A phenylalanine in one of the target's helices, next door to a leucine, gave this site a distinctly greasy patch. The target was the transcriptional regulator Spx from the Bacillus cereus group, and the binder was a helical miniprotein of 69 residues. Every structure and binding outcome here was computed, and none was measured.

Target sequence: MINLYIKSSCQSSRKTVHFFNQNGIEYNVTKLQKDGISKTDLKKILFHTENGISDILTKNCFKDVEHMSTEEFYDFIVDNPTALRTPIILQASKLIVGFNEDEIRTFLPRRIKKIAIKRVLQLCV

Starting binder: MIEELVNKFLSSIDFISFFSALKEAKKLSKESAEEVLEEALSRLEKSGAADKFEFEIEFLKKELEKLRA

That phenylalanine was Phe47. In the starting model, Phe55, Phe59 and Lys62 from the binder's fourth helix gathered around it. From the second helix, binder Phe15 lay against target Leu46, Ile53, Thr70 and Phe73, while binder Phe19 rested on the loop at target Asn51 and Gly52.

The first candidate, Asp14Thr, looked like a wash in silico. This binder loop residue leaned on target His67 as either aspartate or threonine, so the negative charge seemed dispensable. The starting design stayed.

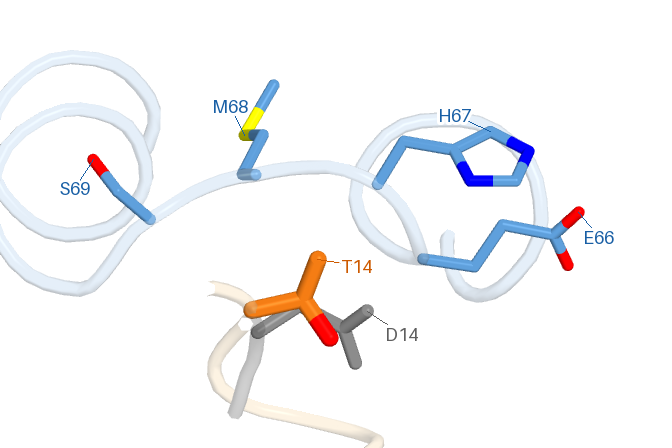
Asp14Thr near target His67 and Met68, with the old side chain in gray, the new one in orange and target residues in blue. These views use one predicted model apiece and draw its polar contacts as dashes; the text goes by what most predictions agree on, which may be fewer bonds.

Leu10Val, set against the best design so far, was predicted to be equivalent. Neither side chain made lasting contact with the target from this spot in the binder's first helix, and the swap was left behind.

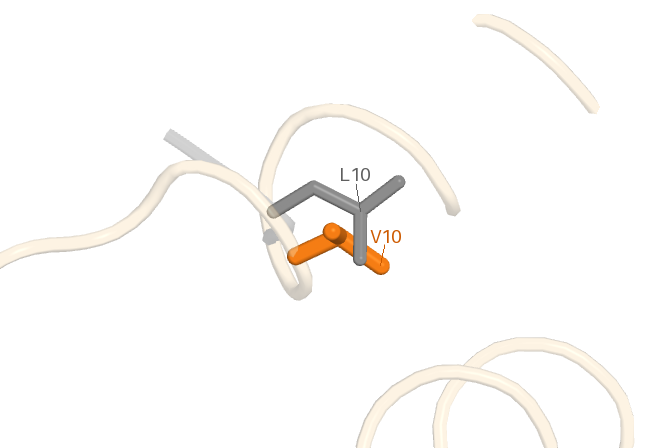
Leu10Val, with no target residue close enough to draw.

The binder with Phe59Trp was a weaker predicted hit. Phe59 had packed against target Phe47, but with tryptophan the complex could no longer be modelled reliably. The larger double ring may have been too bulky for the space, and phenylalanine stayed.

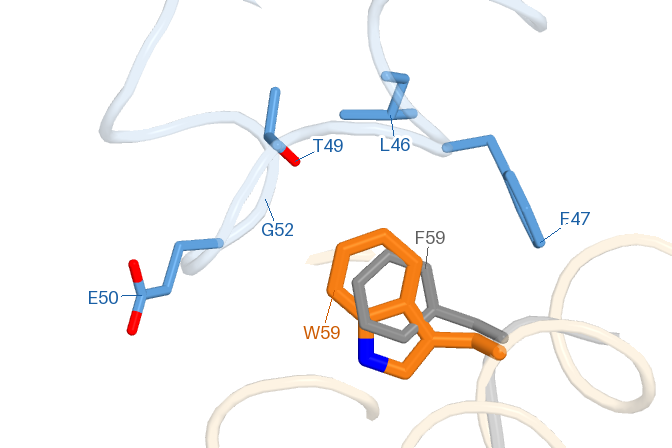
Phe59Trp beside target Leu46, Phe47 and Thr49.

The combined effect of Ile16Val, Ser17Ala and Glu58Gln on predicted binding was an improvement. In the binder's second helix, Ile16 had touched target Val65 and Glu66, and the smaller valine kept only Val65. Position 17 stayed clear of the target, position 58 still just grazed Phe47, and binder Asp14 gained a hydrogen bond to target His67. Alanine suits a helix better than serine, which may have helped, but no single swap could be credited. All three were carried forward.

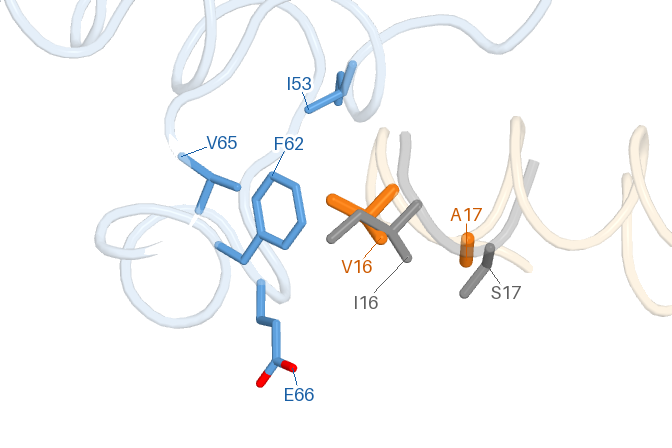
Ile16Val and Ser17Ala near target Phe62, Val65 and Glu66.

With Phe15Ile, Phe19Ile and Phe55Ala applied together, modelled binding was sharply reduced. The binder's Phe15 had sat in the hollow around target Ile53 and Phe73, Phe19 on Gly52 and Ile53, and Phe55 on Leu46 and Phe47. Without those rings, no dependable binding arrangement emerged. Lost hydrophobic surface was a likely cause, though it could not be pinned on one position. The candidate was dropped.

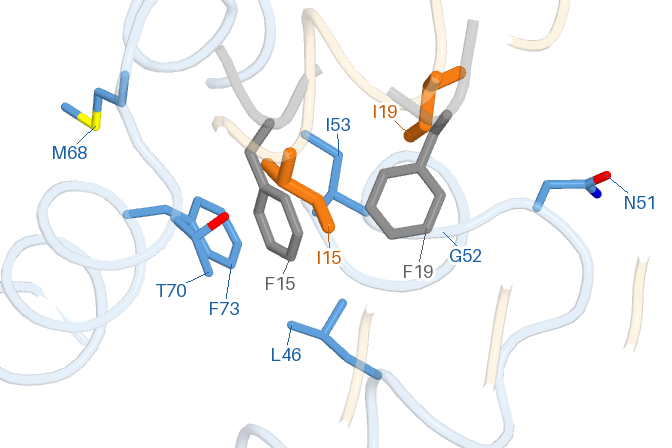
Phe15Ile and Phe19Ile facing target Leu46, Gly52, Ile53 and Phe73.

Checked in silico, Glu56Gln looked like an upgrade. This residue in the binder's fourth helix hydrogen-bonded to target Thr70 both before and after, so the contacts did not explain the gain. One possibility was that a neutral amide sat more comfortably than an acid near a target helix bearing Glu71 and Glu72. Gln56 joined the best design so far.

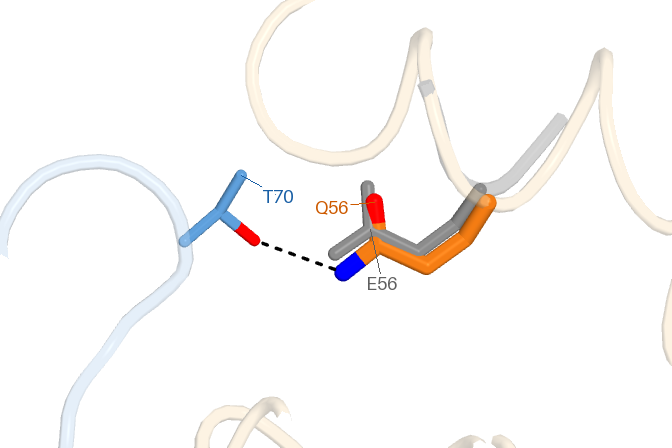
Glu56Gln next to target Thr70.

Ile13Val, Phe15Val and Phe19Tyr together were predicted to be far weaker than the best design so far. Binder Ile13 had only brushed target Met68, Ser69 and Thr70, whereas Phe15 and Phe19 had both packed against Leu46 and Ile53. The new complex could not be placed with confidence. Valine may have left the hollow underfilled, but the other swaps could also have contributed. None was kept.

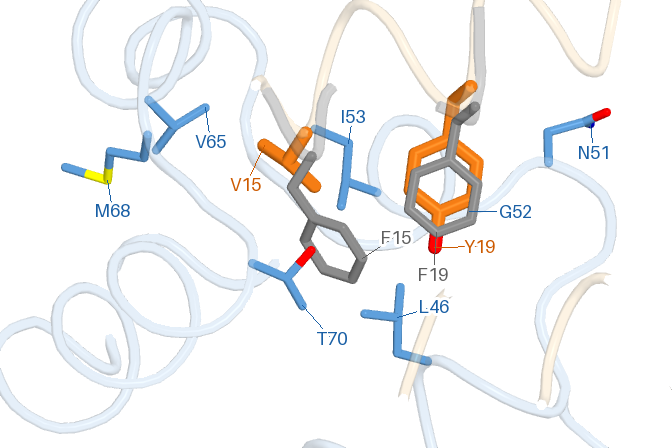
Phe15Val and Phe19Tyr near target Leu46, Asn51, Gly52 and Ile53.

Asp14Thr, tried again on the updated binder, gave a stronger predicted hit. Aspartate had by now been hydrogen-bonding to target His67, including its backbone. Threonine gave up those bonds and packed on both His67 and Met68.

Its neighbors shifted too. Binder Ile13 gained a backbone hydrogen bond with target Thr70, and Phe15 lost its own with Met68 but reached Tyr74. Binder Val16 traded target Val65 for Ile53, and Phe19 let go of Leu46. The benefit may have come from the loop settling differently, and it apparently depended on the intervening swaps, since the same change had been neutral earlier. Thr14 was kept.

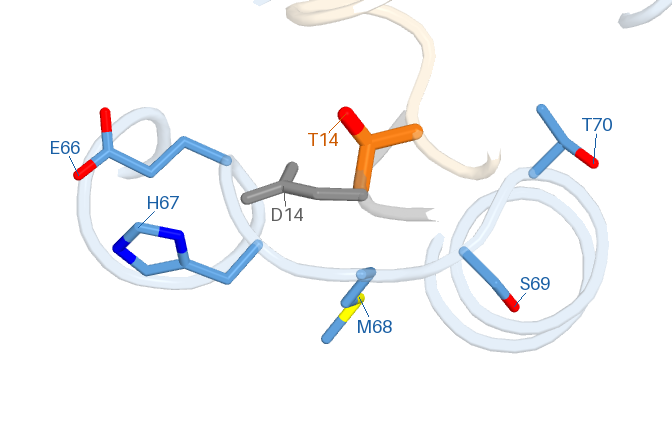
Asp14Thr along the target stretch from Glu66 to Thr70.

The effect of Phe55Ala, Gln58Leu and Lys62Gln on computed binding was a large reduction. All three sat in the binder's fourth helix. Ala55 touched target Thr70 in place of Leu46 and Phe47, and Leu58 skimmed Lys43 instead of Phe47. Gln62 still packed on Phe47 but lacked the lysine's hydrogen bond to its backbone. A looser hold around Phe47 plausibly explained the decline, although the swaps were not separated. The set was discarded.

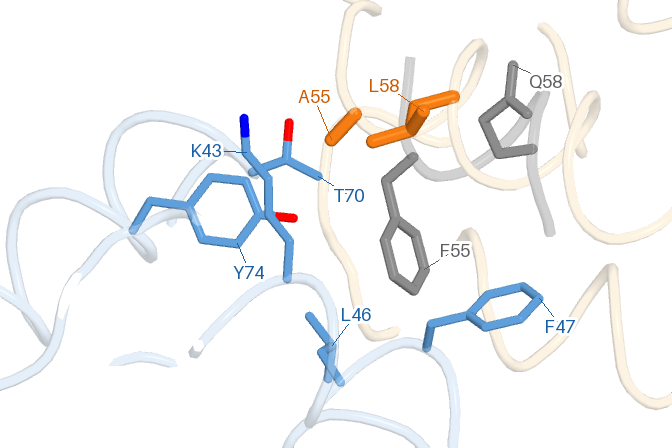
Phe55Ala and Gln58Leu near target Lys43, Leu46, Phe47 and Thr70.

With Phe59Tyr, binding was predicted to be enhanced. Tyrosine preserved the packing on target Phe47 and added a hydrogen bond to the backbone of Thr49, while binder Val16 lost touch with target Ile53. Taken with the tryptophan result, this suggested room for a six-membered ring, with a polar partner within reach of a hydroxyl at its tip. Tyr59 was carried forward.

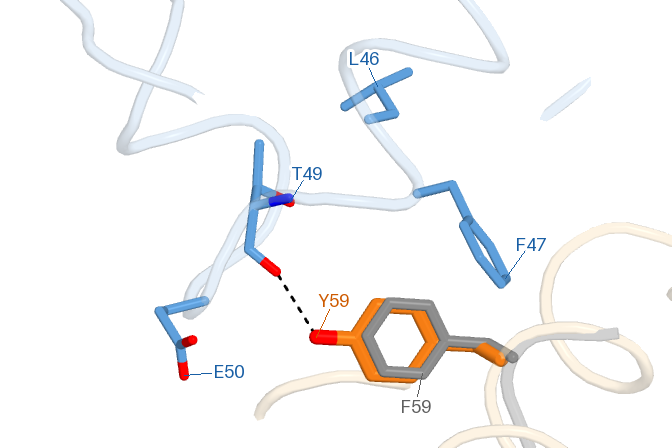
Phe59Tyr beside target Phe47 and Thr49.

Phe15Ala looked like a major downgrade in silico. Alanine still touched target Ile53 and Thr70 but could not reach Leu46, Phe73 or Tyr74. The binder rearranged, regaining the backbone hydrogen bond to target Met68 and losing the one to Thr70. Its Phe19 moved from target Glu50 and Asn51 to Leu46, and its Lys26 and Lys66 formed salt bridges with Glu50. These new contacts apparently could not make up for an emptied hydrophobic hollow, so Phe15 stayed.

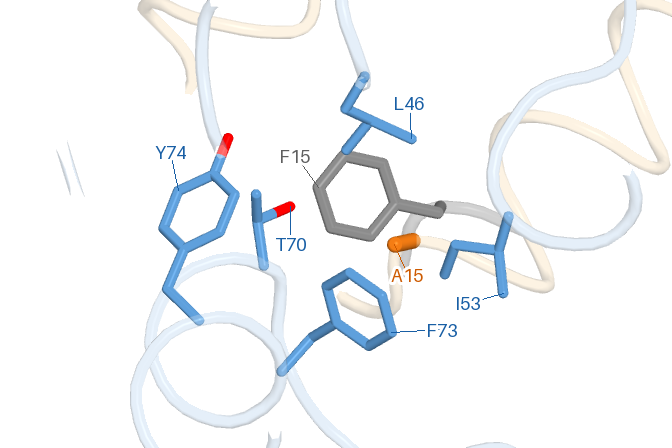
Phe15Ala among target Leu46, Ile53, Thr70, Phe73 and Tyr74.

Phe53Tyr was computed to be on a par with the best design so far. Although it lay in the binder's fourth helix, this position had no steady contact with the target, with or without the hydroxyl. It was not adopted.

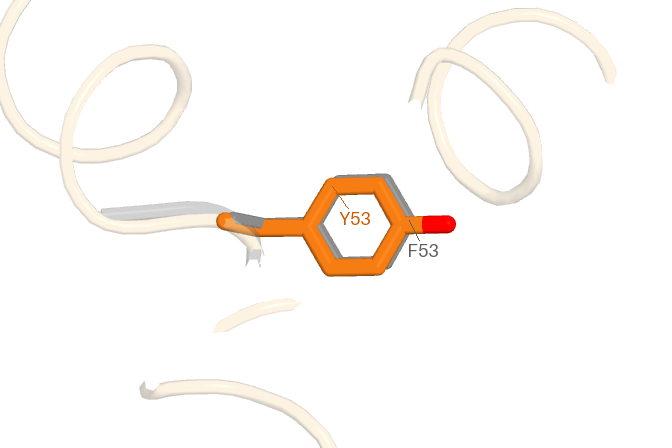
Phe53Tyr, with no target residue in drawing range.

The binder with Glu31Lys was a comparable predicted hit. Neither residue engaged the target from the binder's third helix, which probably explained why even a charge reversal mattered little. Glutamate remained.

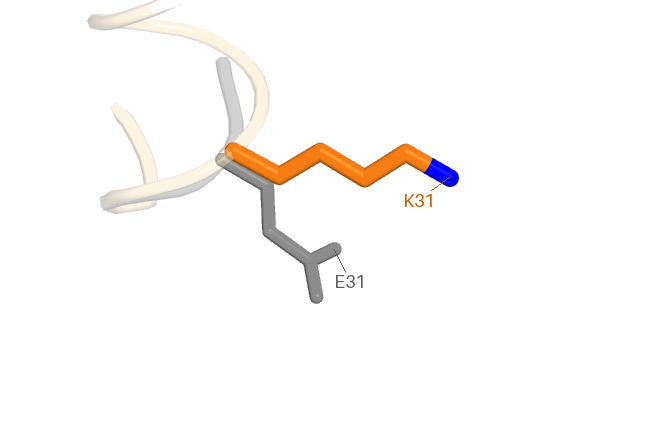
Glu31Lys, with no target residue near enough to show.

The effect of Leu5Val on modelled binding was neutral. Like position 10, this spot in the binder's first helix stayed off the interface with either side chain, and the leucine was retained.

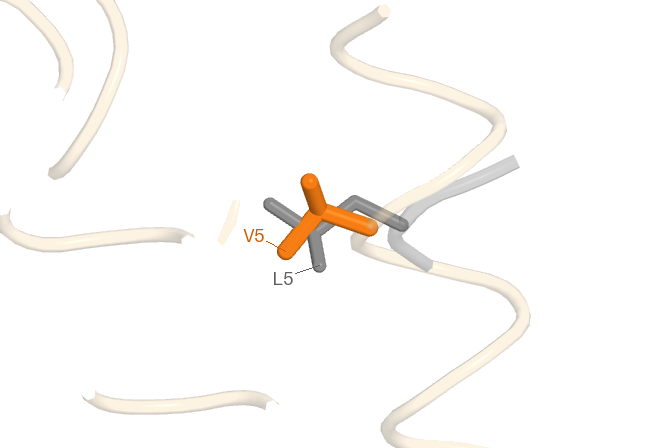
Leu5Val, with no target residue close enough to appear.

With Phe19Leu, predicted binding fell steeply. The binder's ring had lain across target Glu50, Asn51 and Gly52, whereas leucine only grazed the latter two. Glycine leaves its backbone exposed, and a broad, flat ring can probably cover such a surface better than a branched side chain. Phe19 stayed.

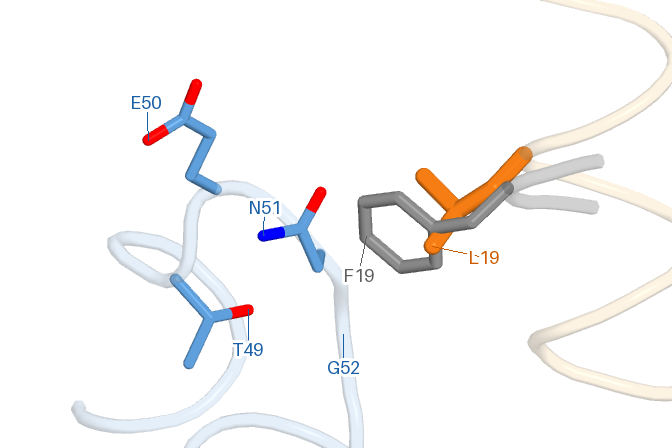
Phe19Leu against target Glu50, Asn51 and Gly52.

Phe15Ala, Lys23Arg and Glu35Arg, checked together in silico, looked like a large downgrade. Neither arginine, in the binder's second and third helices, found a steady partner on the target. Ala15 again lost target Leu46, Phe73 and Tyr74, and binder Phe19 again slid toward Leu46. Since Phe15Ala alone had also fared far worse, it was probably enough to explain the result. The candidate was set aside.

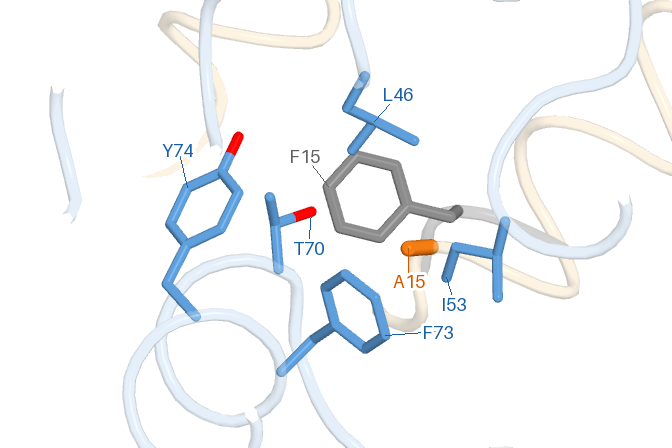
Phe15Ala facing target Leu46, Ile53, Phe73 and Tyr74.

The overall best design was therefore the one reached with Phe59Tyr, which also carried Asp14Thr, Ile16Val, Ser17Ala, Glu56Gln and Glu58Gln. It was predicted to bind far better than the start, with a confidently modelled interface.

Final binder: MIEELVNKFLSSITFVAFFSALKEAKKLSKESAEEVLEEALSRLEKSGAADKFEFQIQYLKKELEKLRA

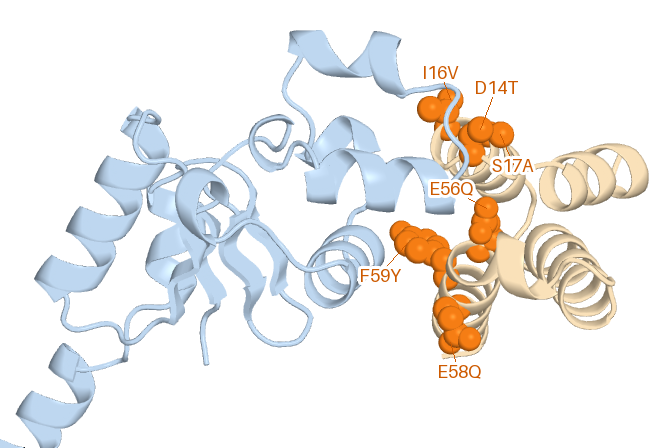
The whole final complex, with the target in pale blue, the binder in pale orange and side chains that differ from the start as orange spheres.

For this target, the predictions favored a set of aromatic rings on the binder. Phe15 filled the hollow lined by target Leu46, Ile53, Thr70, Phe73 and Tyr74, and Phe19 covered the loop from Glu50 to Gly52. Around target Phe47, they favored Tyr59, with its hydrogen bond to the Thr49 backbone. Binder Phe55 and Lys62 also held Phe47 and seemed worth keeping, though they were only ever changed in groups.

At the edges, the models preferred neutral polar residues: glutamine at binder position 56, although its bond to Thr70 was not evident in the final model, and, in the later background, threonine at 14 against target His67 and Met68. Binder Ile13 bonded to target Thr70 through the backbone, and Val16 ended up on Phe62 and Glu66. Binder Glu54 formed a salt bridge with target Lys43 but sat near the like-charged Glu71, a compromise that went untested.

The predictions argued against shrinking the rings at binder positions 15 and 19, or enlarging 59 to tryptophan. Single swaps away from the interface, at 5, 10, 31 and 53, offered no computed gain.